# Nanobody substitutions against a DUF488 domain-containing protein

The target was a DUF488 domain-containing protein, possibly a single domain of it, and the binder was a 125-residue nanobody (VHH).

Target sequence: MNIKLKRTYDAPEANDGYRVLVDRLWPRGIKKENLHADEWAKTIAPTTECRKTFNHDPERFDSFVSTYTAELNSNPDAETFVEQLKKLDLTTVTLLFSDKDTKYNNAVVLKKWLESKLK

Starting nanobody: EVQLVESGGGLVEAGGSLRLSCVASGLTFSEYNLAWFRQVPGQEREFVSHITWGTGTTYYADSVKGRFTISRDNAKNAMYLQMNELKPDDTAVYYCAASDISVLFFRRFESAAFWGQGTQVTVSS

Here is the predicted structure of the unmutated complex.
Amino acid sequence: MNIKLKRTYDAPEANDGYRVLVDRLWPRGIKKENLHADEWAKTIAPTTECRKTFNHDPERFDSFVSTYTAELNSNPDAETFVEQLKKLDLTTVTLLFSDKDTKYNNAVVLKKWLESKLK
Amino acid sequence: EVQLVESGGGLVEAGGSLRLSCVASGLTFSEYNLAWFRQVPGQEREFVSHITWGTGTTYYADSVKGRFTISRDNAKNAMYLQMNELKPDDTAVYYCAASDISVLFFRRFESAAFWGQGTQVTVSS
Repeated sequence: MNIKLKRTYDAPEANDGYRVLVDRLWPRGIKKENLHADEWAKTIAPTTECRKTFNHDPERFDSFVSTYTAELNSNPDAETFVEQLKKLDLTTVTLLFSDKDTKYNNAVVLKKWLESKLK
Repeated sequence: EVQLVESGGGLVEAGGSLRLSCVASGLTFSEYNLAWFRQVPGQEREFVSHITWGTGTTYYADSVKGRFTISRDNAKNAMYLQMNELKPDDTAVYYCAASDISVLFFRRFESAAFWGQGTQVTVSS
């Protein structure tokens, strides 16, 4: 399974496969019909507390990785998400995120977590 | 007022087919995740099939996979379940359900925001 990252504001592509919004908040300025997502995995996004503590600050990213990974490990919905992805026999899953920082964001952490679970 | 109304249930011999319909009022189906559940008396509501809000990807319980087909027609505000190769074990009340689009893999009955009243399907041996 190939896991891609794409900003919600970038155009959908045919090779995106299964498209999943992984933010807790809906992307500003995008209508529901224009996102072209298969799922909104809101319940596996970082908690409001985790997101606010990180506050898009690259210097806080290592702490954010630890906290969000711990949230994922204890979240039954995250376990369900992994199980369902395996059942769907998908070639590509694209994680959609709104953060303009493409290096230091929640989708990067989630991708690594998923890759470790899908092995 | 939100209403989901199922139809198309009935009595059918094993091996036969039925097509269930669910029509909504007070709610726009294109804005919801949709599913079919079924219930045998004395048991909890059981997941049957789900169709995603966005791209219309479909999921099925293992017990119905290959025999049942879920579909939706957003212009008619309707959802359908084509049931083929019916077995006595498929006998149940079938429910149309809708959930918020943030519900991941709508498979648990607790996740439904709205329910229909149900339609009886009886499969004789």

The site combined loop residues, including Trp26 and Ala37 to Trp40, with the strand residue Tyr18 and a helical face bearing Phe81, Gln84, Lys87 and Leu88. The starting nanobody approached it through CDR2 and CDR3. Numbering runs sequentially along each chain and follows no antibody scheme.

However plausible they seem, all structures and binding effects here were computed, not measured. Each mutant was built on and compared with the best design so far, called the working design.

## W53D

Binder Trp53, in CDR2, lay against target Trp26, Lys32 and Ala37. With W53D included, the binder was predicted to track the working design closely, and the substitution was not kept. Asp53 only grazed target Asp38, but the pose shifted and binder Asn33 and Thr55 gained hydrogen bonds to that residue, perhaps offsetting the lost contacts.

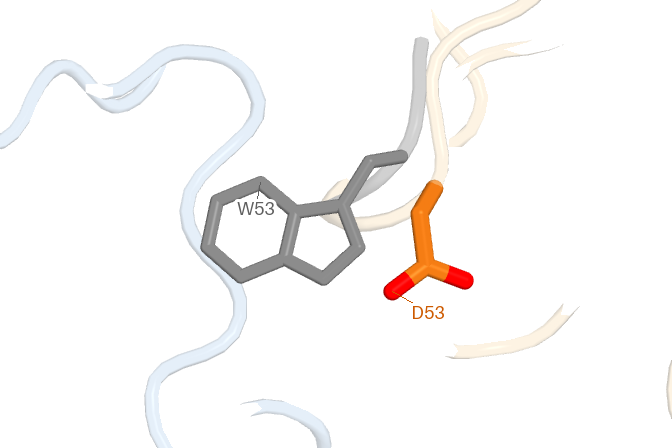
W53D with the old binder laid onto the new pose, the old side chain gray and the new one orange; target residues, blue in other close-ups, were too distant to draw. Here and below, any dashes link polar atoms that lie close in one sampled model; the text follows the consensus of the predictions, so the two can differ.

## W53V/S102Y

This mutant replaced Trp53 together with CDR3 Ser102, which touched target Trp40 and Lys42. Predicted binding was greatly diminished by the pair. No reliable pose emerged, so neither the cause nor the responsible substitution could be identified.

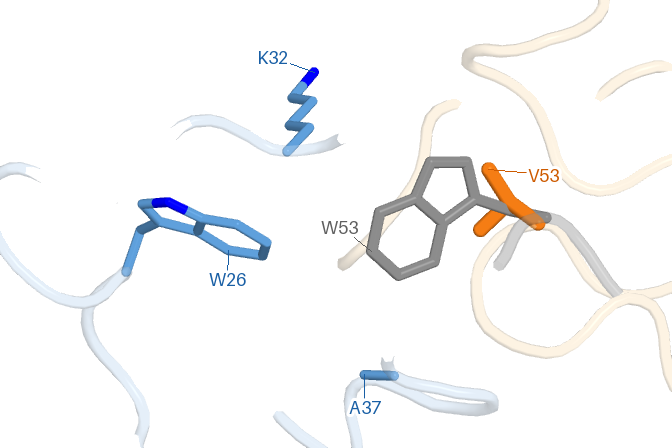
W53V laid onto the earlier pose, with target Trp26, Lys32 and Ala37.

## W53M

Methionine replaced the tryptophan that met target Trp26, Lys32 and Ala37. With W53M, the modelled binder appeared to bind more tightly, and it became the working design. Met53 retained only the Lys32 contact. The pose shifted, binder Asn33 and Gly54 gained hydrogen bonds to target Asp38, and Thr57 lost its own. A flexible, nonpolar side chain may have let CDR2 settle while still covering the lysine's hydrocarbon stem.

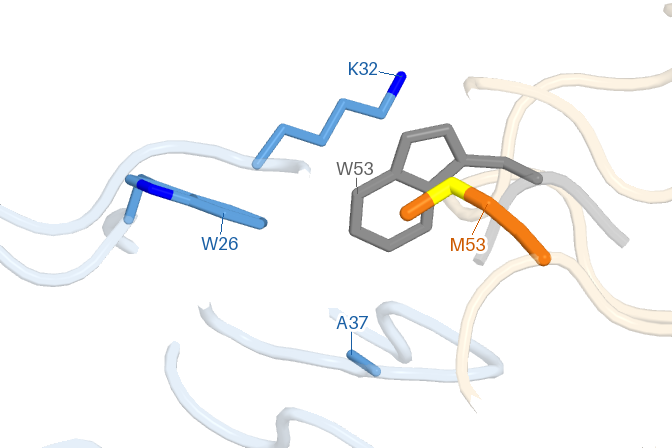
W53M beside target Trp26, Lys32 and Ala37.

## G54L

Binder Gly54, in CDR2, hydrogen-bonded through its backbone to target Asp38. With G54L, the complex was expected to form far less readily. The model found no convincing pose. Glycine allows close approach and unusual backbone angles, either of which leucine may have prevented.

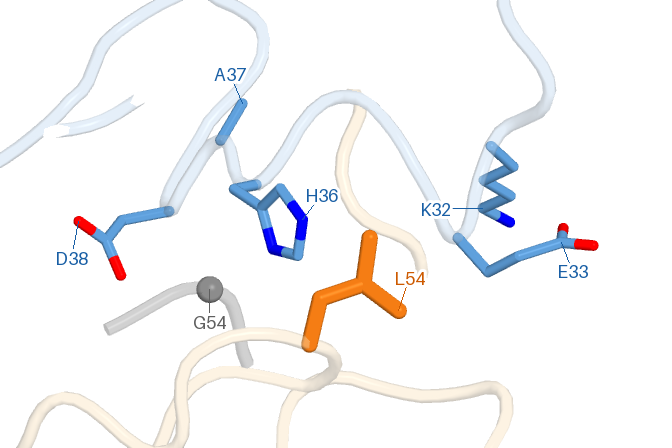
G54L with target Lys32, Glu33, His36, Ala37 and Asp38.

## E31Y/T52E

Binder Glu31, in CDR1, made a backbone hydrogen bond to target Lys32, while Thr52, in CDR2, touched and hydrogen-bonded to Asp38. As long as E31Y/T52E was included, the binder was predicted to fall far short of the working design. Its placement was uncertain. Repulsion between Glu52 and target Asp38 was plausible, but neither substitution was tested alone.

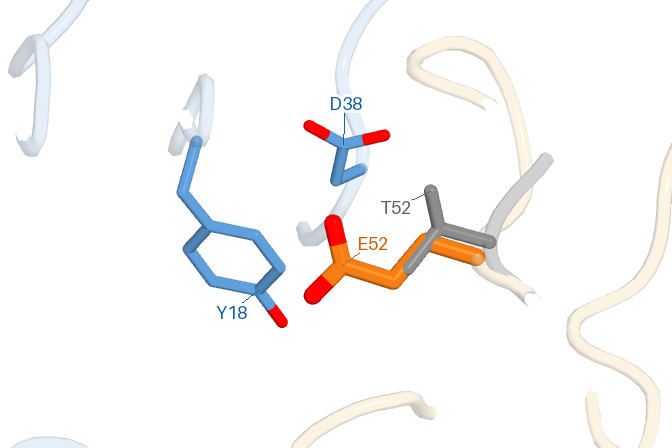
T52E laid onto the earlier pose, with target Tyr18 and Asp38.

## G56D/F106Y

CDR2 Gly56 had only glancing contact with target Asp38, and CDR3 Phe106 rested on Gln84. Computed binding was diminished by G56D/F106Y. Tyr106 additionally reached target Lys87, but binder Ile101 lost Lys32, and Leu104 traded Ala41 and Asp77 for Glu39. Either this CDR3 rearrangement or the new negative charge near Asp38 could have been responsible.

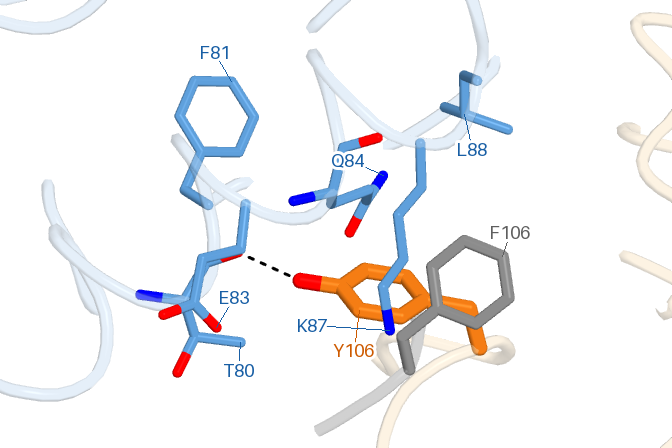
F106Y among target Thr80, Phe81, Gln84, Lys87 and Leu88.

## R107L/A112Y

In CDR3, Arg107 formed a salt bridge with target Asp77, while Ala112 had no lasting target contact. With R107L/A112Y, the binder appeared in the model to bind more tightly, and both substitutions were carried forward. Leu107 lay against target Lys87, binder Phe105 gained Asp77 and Thr80, and Tyr112 made no consistent contact. Leucine may have suited the lysine better than another positive charge did, although a contribution from Tyr112 was not excluded.

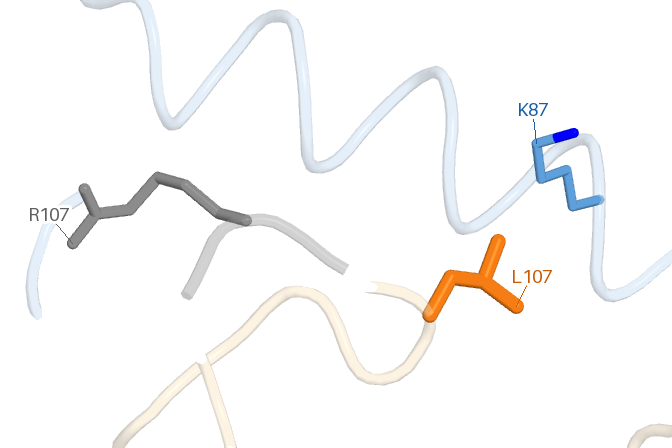
R107L with the old binder laid onto the new pose, beside target Lys87.

## Y59T/F105L

CDR2 Tyr59 leaned on target Lys87 and Leu88. CDR3 Phe105 covered Asp77, Thr80 and Phe81 and made a backbone hydrogen bond to Gln84. After Y59T/F105L, the complex was predicted to form less readily. Thr59 kept only target Leu88, and Leu105 only Thr80. Reduced packing may have mattered, but the two effects could not be separated.

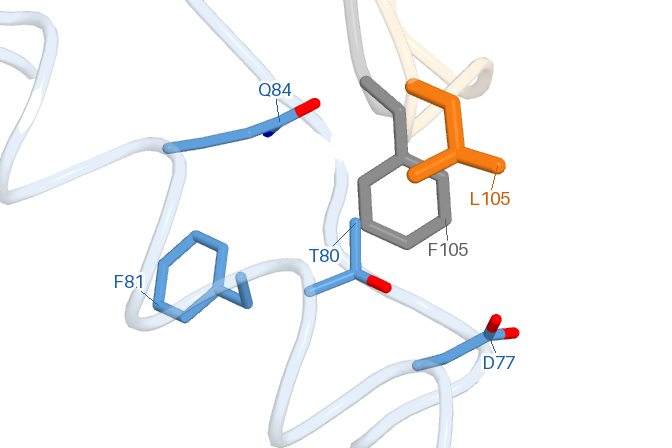
F105L with target Asp77, Thr80, Phe81 and Gln84.

## Y59F/S99K

Tyr59 again started against target Lys87 and Leu88, while CDR3 Ser99 had no stable target contact. With Y59F/S99K included, the binder was predicted to outbind the working design, which it replaced. Phe59 sat among target Tyr18, Leu88 and Leu90, a largely nonpolar patch, and binder Ile101 gained Glu39. Lys99 did not consistently touch the target, so any effect it had was probably indirect.

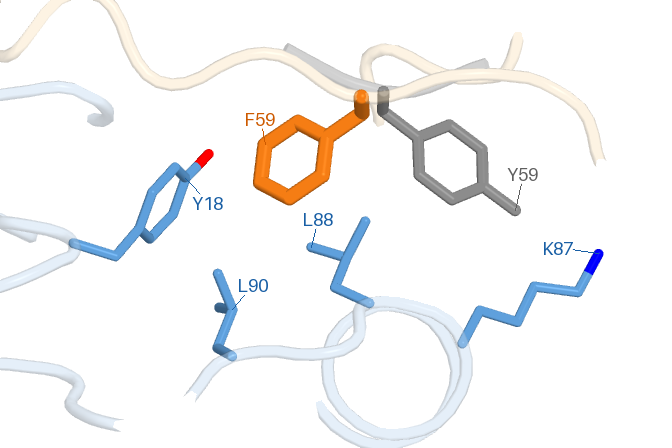
Y59F with target Tyr18, Lys87, Leu88 and Leu90.

## T57I

Binder Thr57, in CDR2, rested against target Tyr18. Predicted binding was essentially unaffected by T57I, which was not kept. Ile57 retained Tyr18 and added Gly17, suggesting that the threonine hydroxyl was dispensable here and the extra contact worth little.

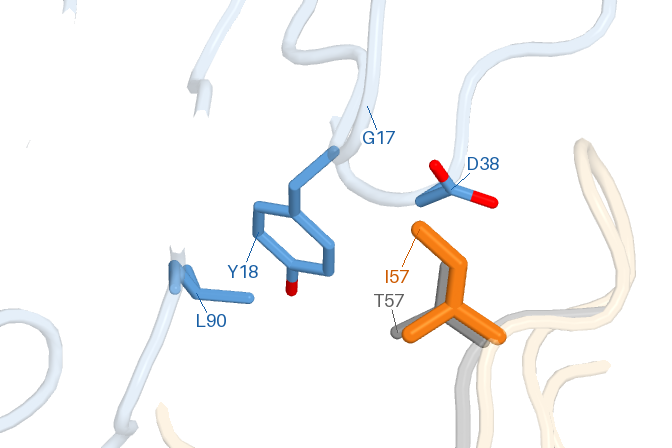
T57I with target Gly17, Tyr18, Asp38 and Leu90.

## F59Y

This substitution restored tyrosine where Phe59 met target Tyr18, Leu88 and Leu90. With F59Y, the modelled binder appeared to bind just as tightly, and Phe59 stayed. Tyr59 returned to target Lys87 and Leu88. Either ring evidently served, which hinted that S99K contributed to the earlier gain, though the contacts did not explain how.

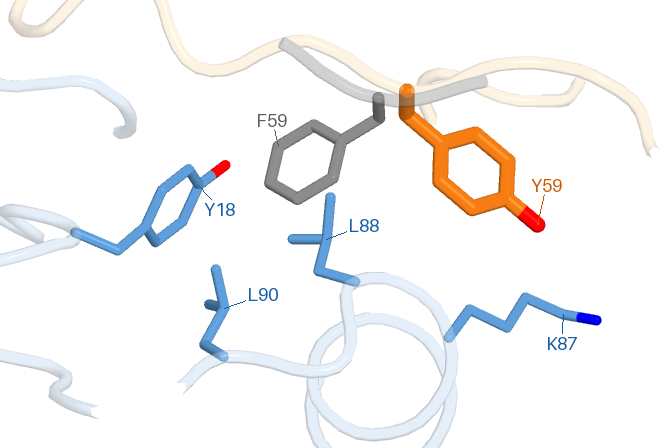
F59Y with target Tyr18, Lys87, Leu88 and Leu90.

## T57W/I101T

Thr57 touched target Tyr18. CDR3 Ile101 nestled among Trp26, Lys32, Glu39 and Trp40, sharing a backbone hydrogen bond with the last. After T57W/I101T, the complex was expected to form less readily. Trp57 added target Leu88 and Leu90, whereas Thr101 kept only the hydrogen bond. Lost nonpolar packing at 101 was a likely cause, though the bulk of Trp57 could also have hurt.

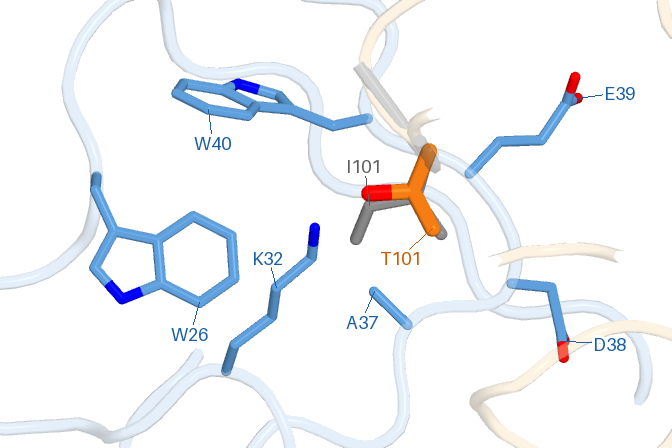
I101T with target Trp26, Lys32 and Ala37 to Trp40.

## N33Y

Binder Asn33, in CDR1, hydrogen-bonded to the backbone of target Asp38. With N33Y included, the binder was predicted to underperform the working design by a wide margin. Tyr33 bonded instead to the target Ala37 backbone and pressed against Asp38. Several contacts appeared elsewhere, but binder Glu31 lost Lys32 and Thr55 lost Arg19. The ring was probably too long to preserve the fit that asparagine allowed.

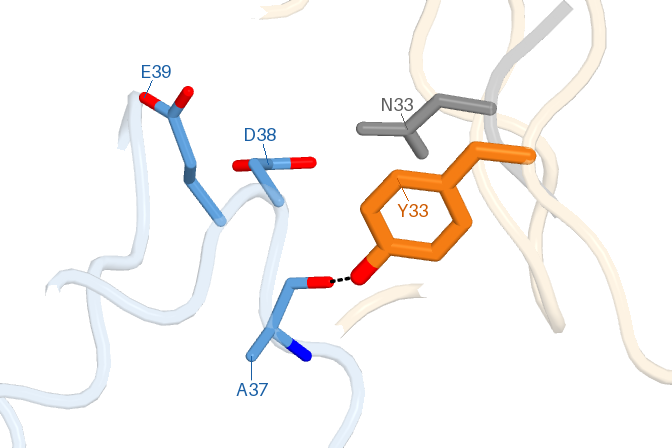
N33Y with target Ala37, Asp38 and Glu39.

## F105D

Binder Phe105 lay across target Asp77, Thr80 and Phe81. Computed binding was enhanced by F105D, and this mutant became the working design. Asp105 touched Thr80 and made a backbone hydrogen bond to Gln84, while binder Leu104 regained Asp77. A short polar side chain may have let CDR3 sit better against the helix, but other contacts were lost, and the gain was only partly explained.

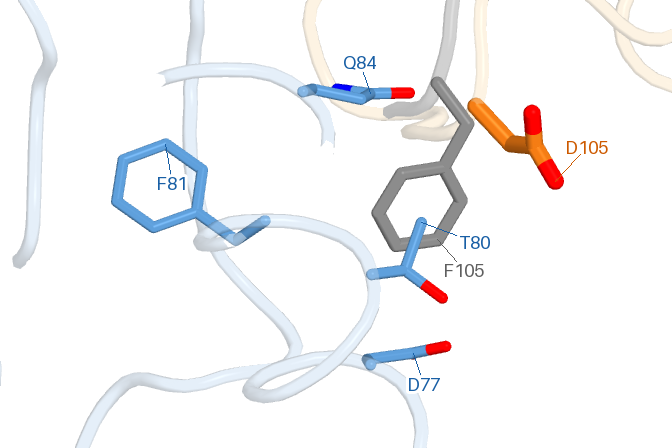
F105D with target Asp77, Thr80, Phe81 and Gln84.

## G54L on the updated design

Binder Gly54 now shared a backbone hydrogen bond with target Ala37. With G54L, the modelled binder appeared to bind far less tightly. Leu54 contacted target Arg19, His36, Ala37 and Asp38, but binder Met53 lost Lys32, and Ile101 lost both Trp26 and Lys32. The side chain seemed to wedge its neighbors off the target, consistent with the earlier leucine mutant.

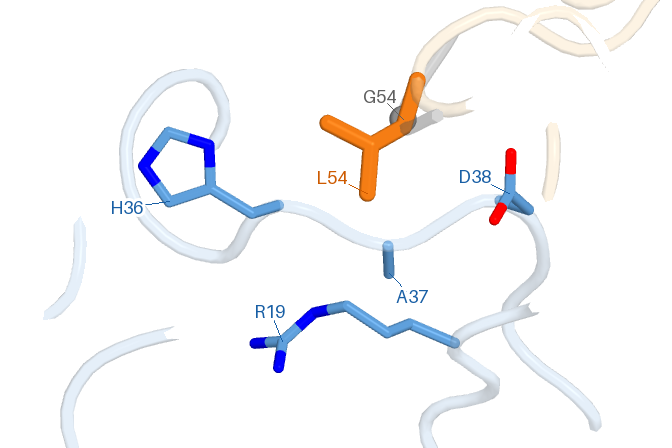
G54L with target Arg19, His36, Ala37 and Asp38.

## T55A/D105Y

CDR2 Thr55 sat against target Asp38 and held it with side-chain and backbone hydrogen bonds. Asp105 touched Thr80 and bonded to Gln84. After T55A/D105Y, the complex was predicted to form much less readily. Ala55 kept only the backbone bond, and Tyr105 only the Thr80 contact. Losing the hydroxyl at 55 or restoring a ring at 105 could each have contributed.

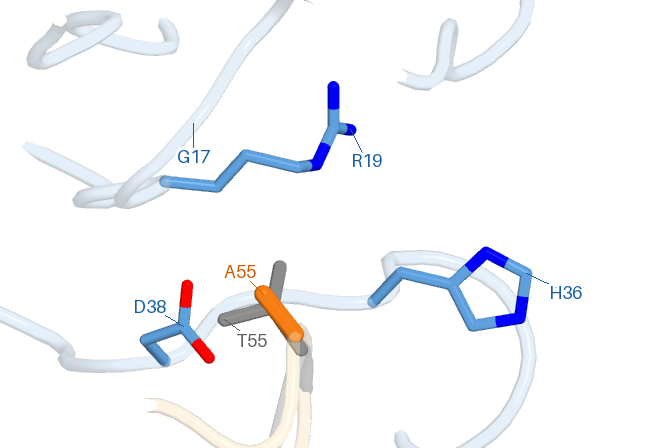
T55A with target Gly17, Arg19, His36 and Asp38.

## T55K/S102V

This mutant replaced Thr55, with its two bonds to target Asp38, and Ser102, which touched Trp40. With T55K/S102V included, the binder was predicted to trail the working design by far. Lys55 kept the backbone bond but stretched toward target Ala14, Gly17 and Arg19, forming no salt bridge with Asp38. Val102 added Lys42. Both Thr55 mutants lost the hydroxyl bond, suggesting that it mattered, although each carried a second substitution.

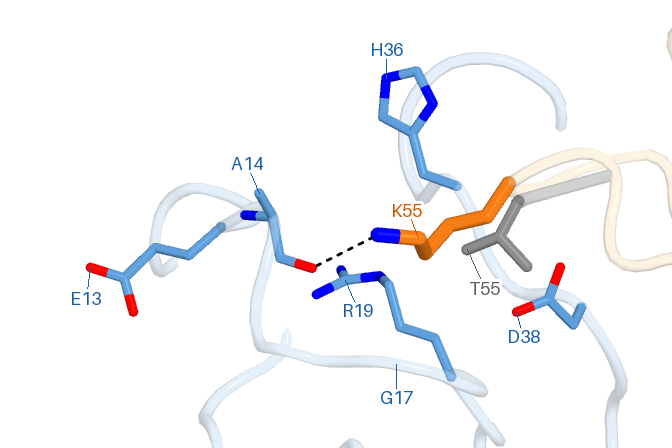
T55K with target Glu13, Ala14, Gly17, Arg19, His36 and Asp38.

## The resulting design

The best design carried W53M/Y59F/S99K/F105D/R107L/A112Y. It was predicted to bind far better than the starting nanobody, with a confidently modelled interface.

Final nanobody: EVQLVESGGGLVEAGGSLRLSCVASGLTFSEYNLAWFRQVPGQEREFVSHITMGTGTTFYADSVKGRFTISRDNAKNAMYLQMNELKPDDTAVYYCAAKDISVLDFLRFESYAFWGQGTQVTVSS

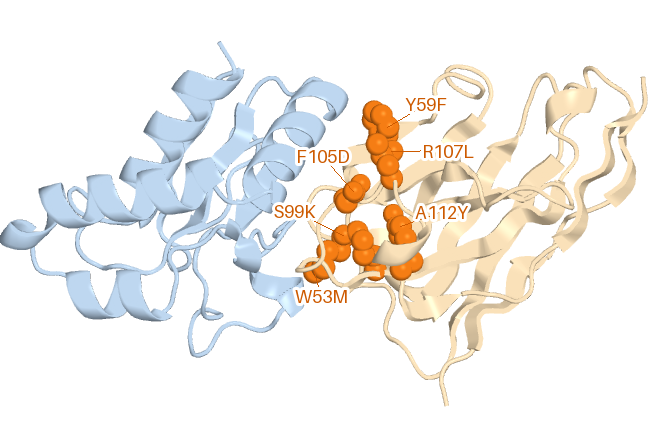
The final complex, with the target pale blue, the binder pale orange and side chains that differ from the start as orange spheres.

## What the predictions favored

The predictions favored small polar residues around target Asp38: binder Asn33 bonding to its backbone, Thr52 and Thr55 supplying hydroxyls, and Gly54 leaving room for close approach. Nearby, they favored flexible Met53 against target Lys32 and nonpolar Ile101 between Trp26 and Trp40.

Along the target helix, binder Leu104, Phe106 and Leu107 provided nonpolar contact, while aspartate was preferred to phenylalanine at 105. Position 59 accepted either phenylalanine or tyrosine beside target Leu88, and 57 either threonine or isoleucine. Lys99 and Tyr112 were retained without a clear interface role.

The clearest thing to avoid was added bulk at binder positions 33 and 54. Paired substitutions also argued, less conclusively, against acidic residues at 52 or 56, replacing Thr55 or Ser102, and making 101 polar. Extra contacts alone did not ensure better predicted binding, especially when they came at the expense of the fit around target Lys32 and Asp38.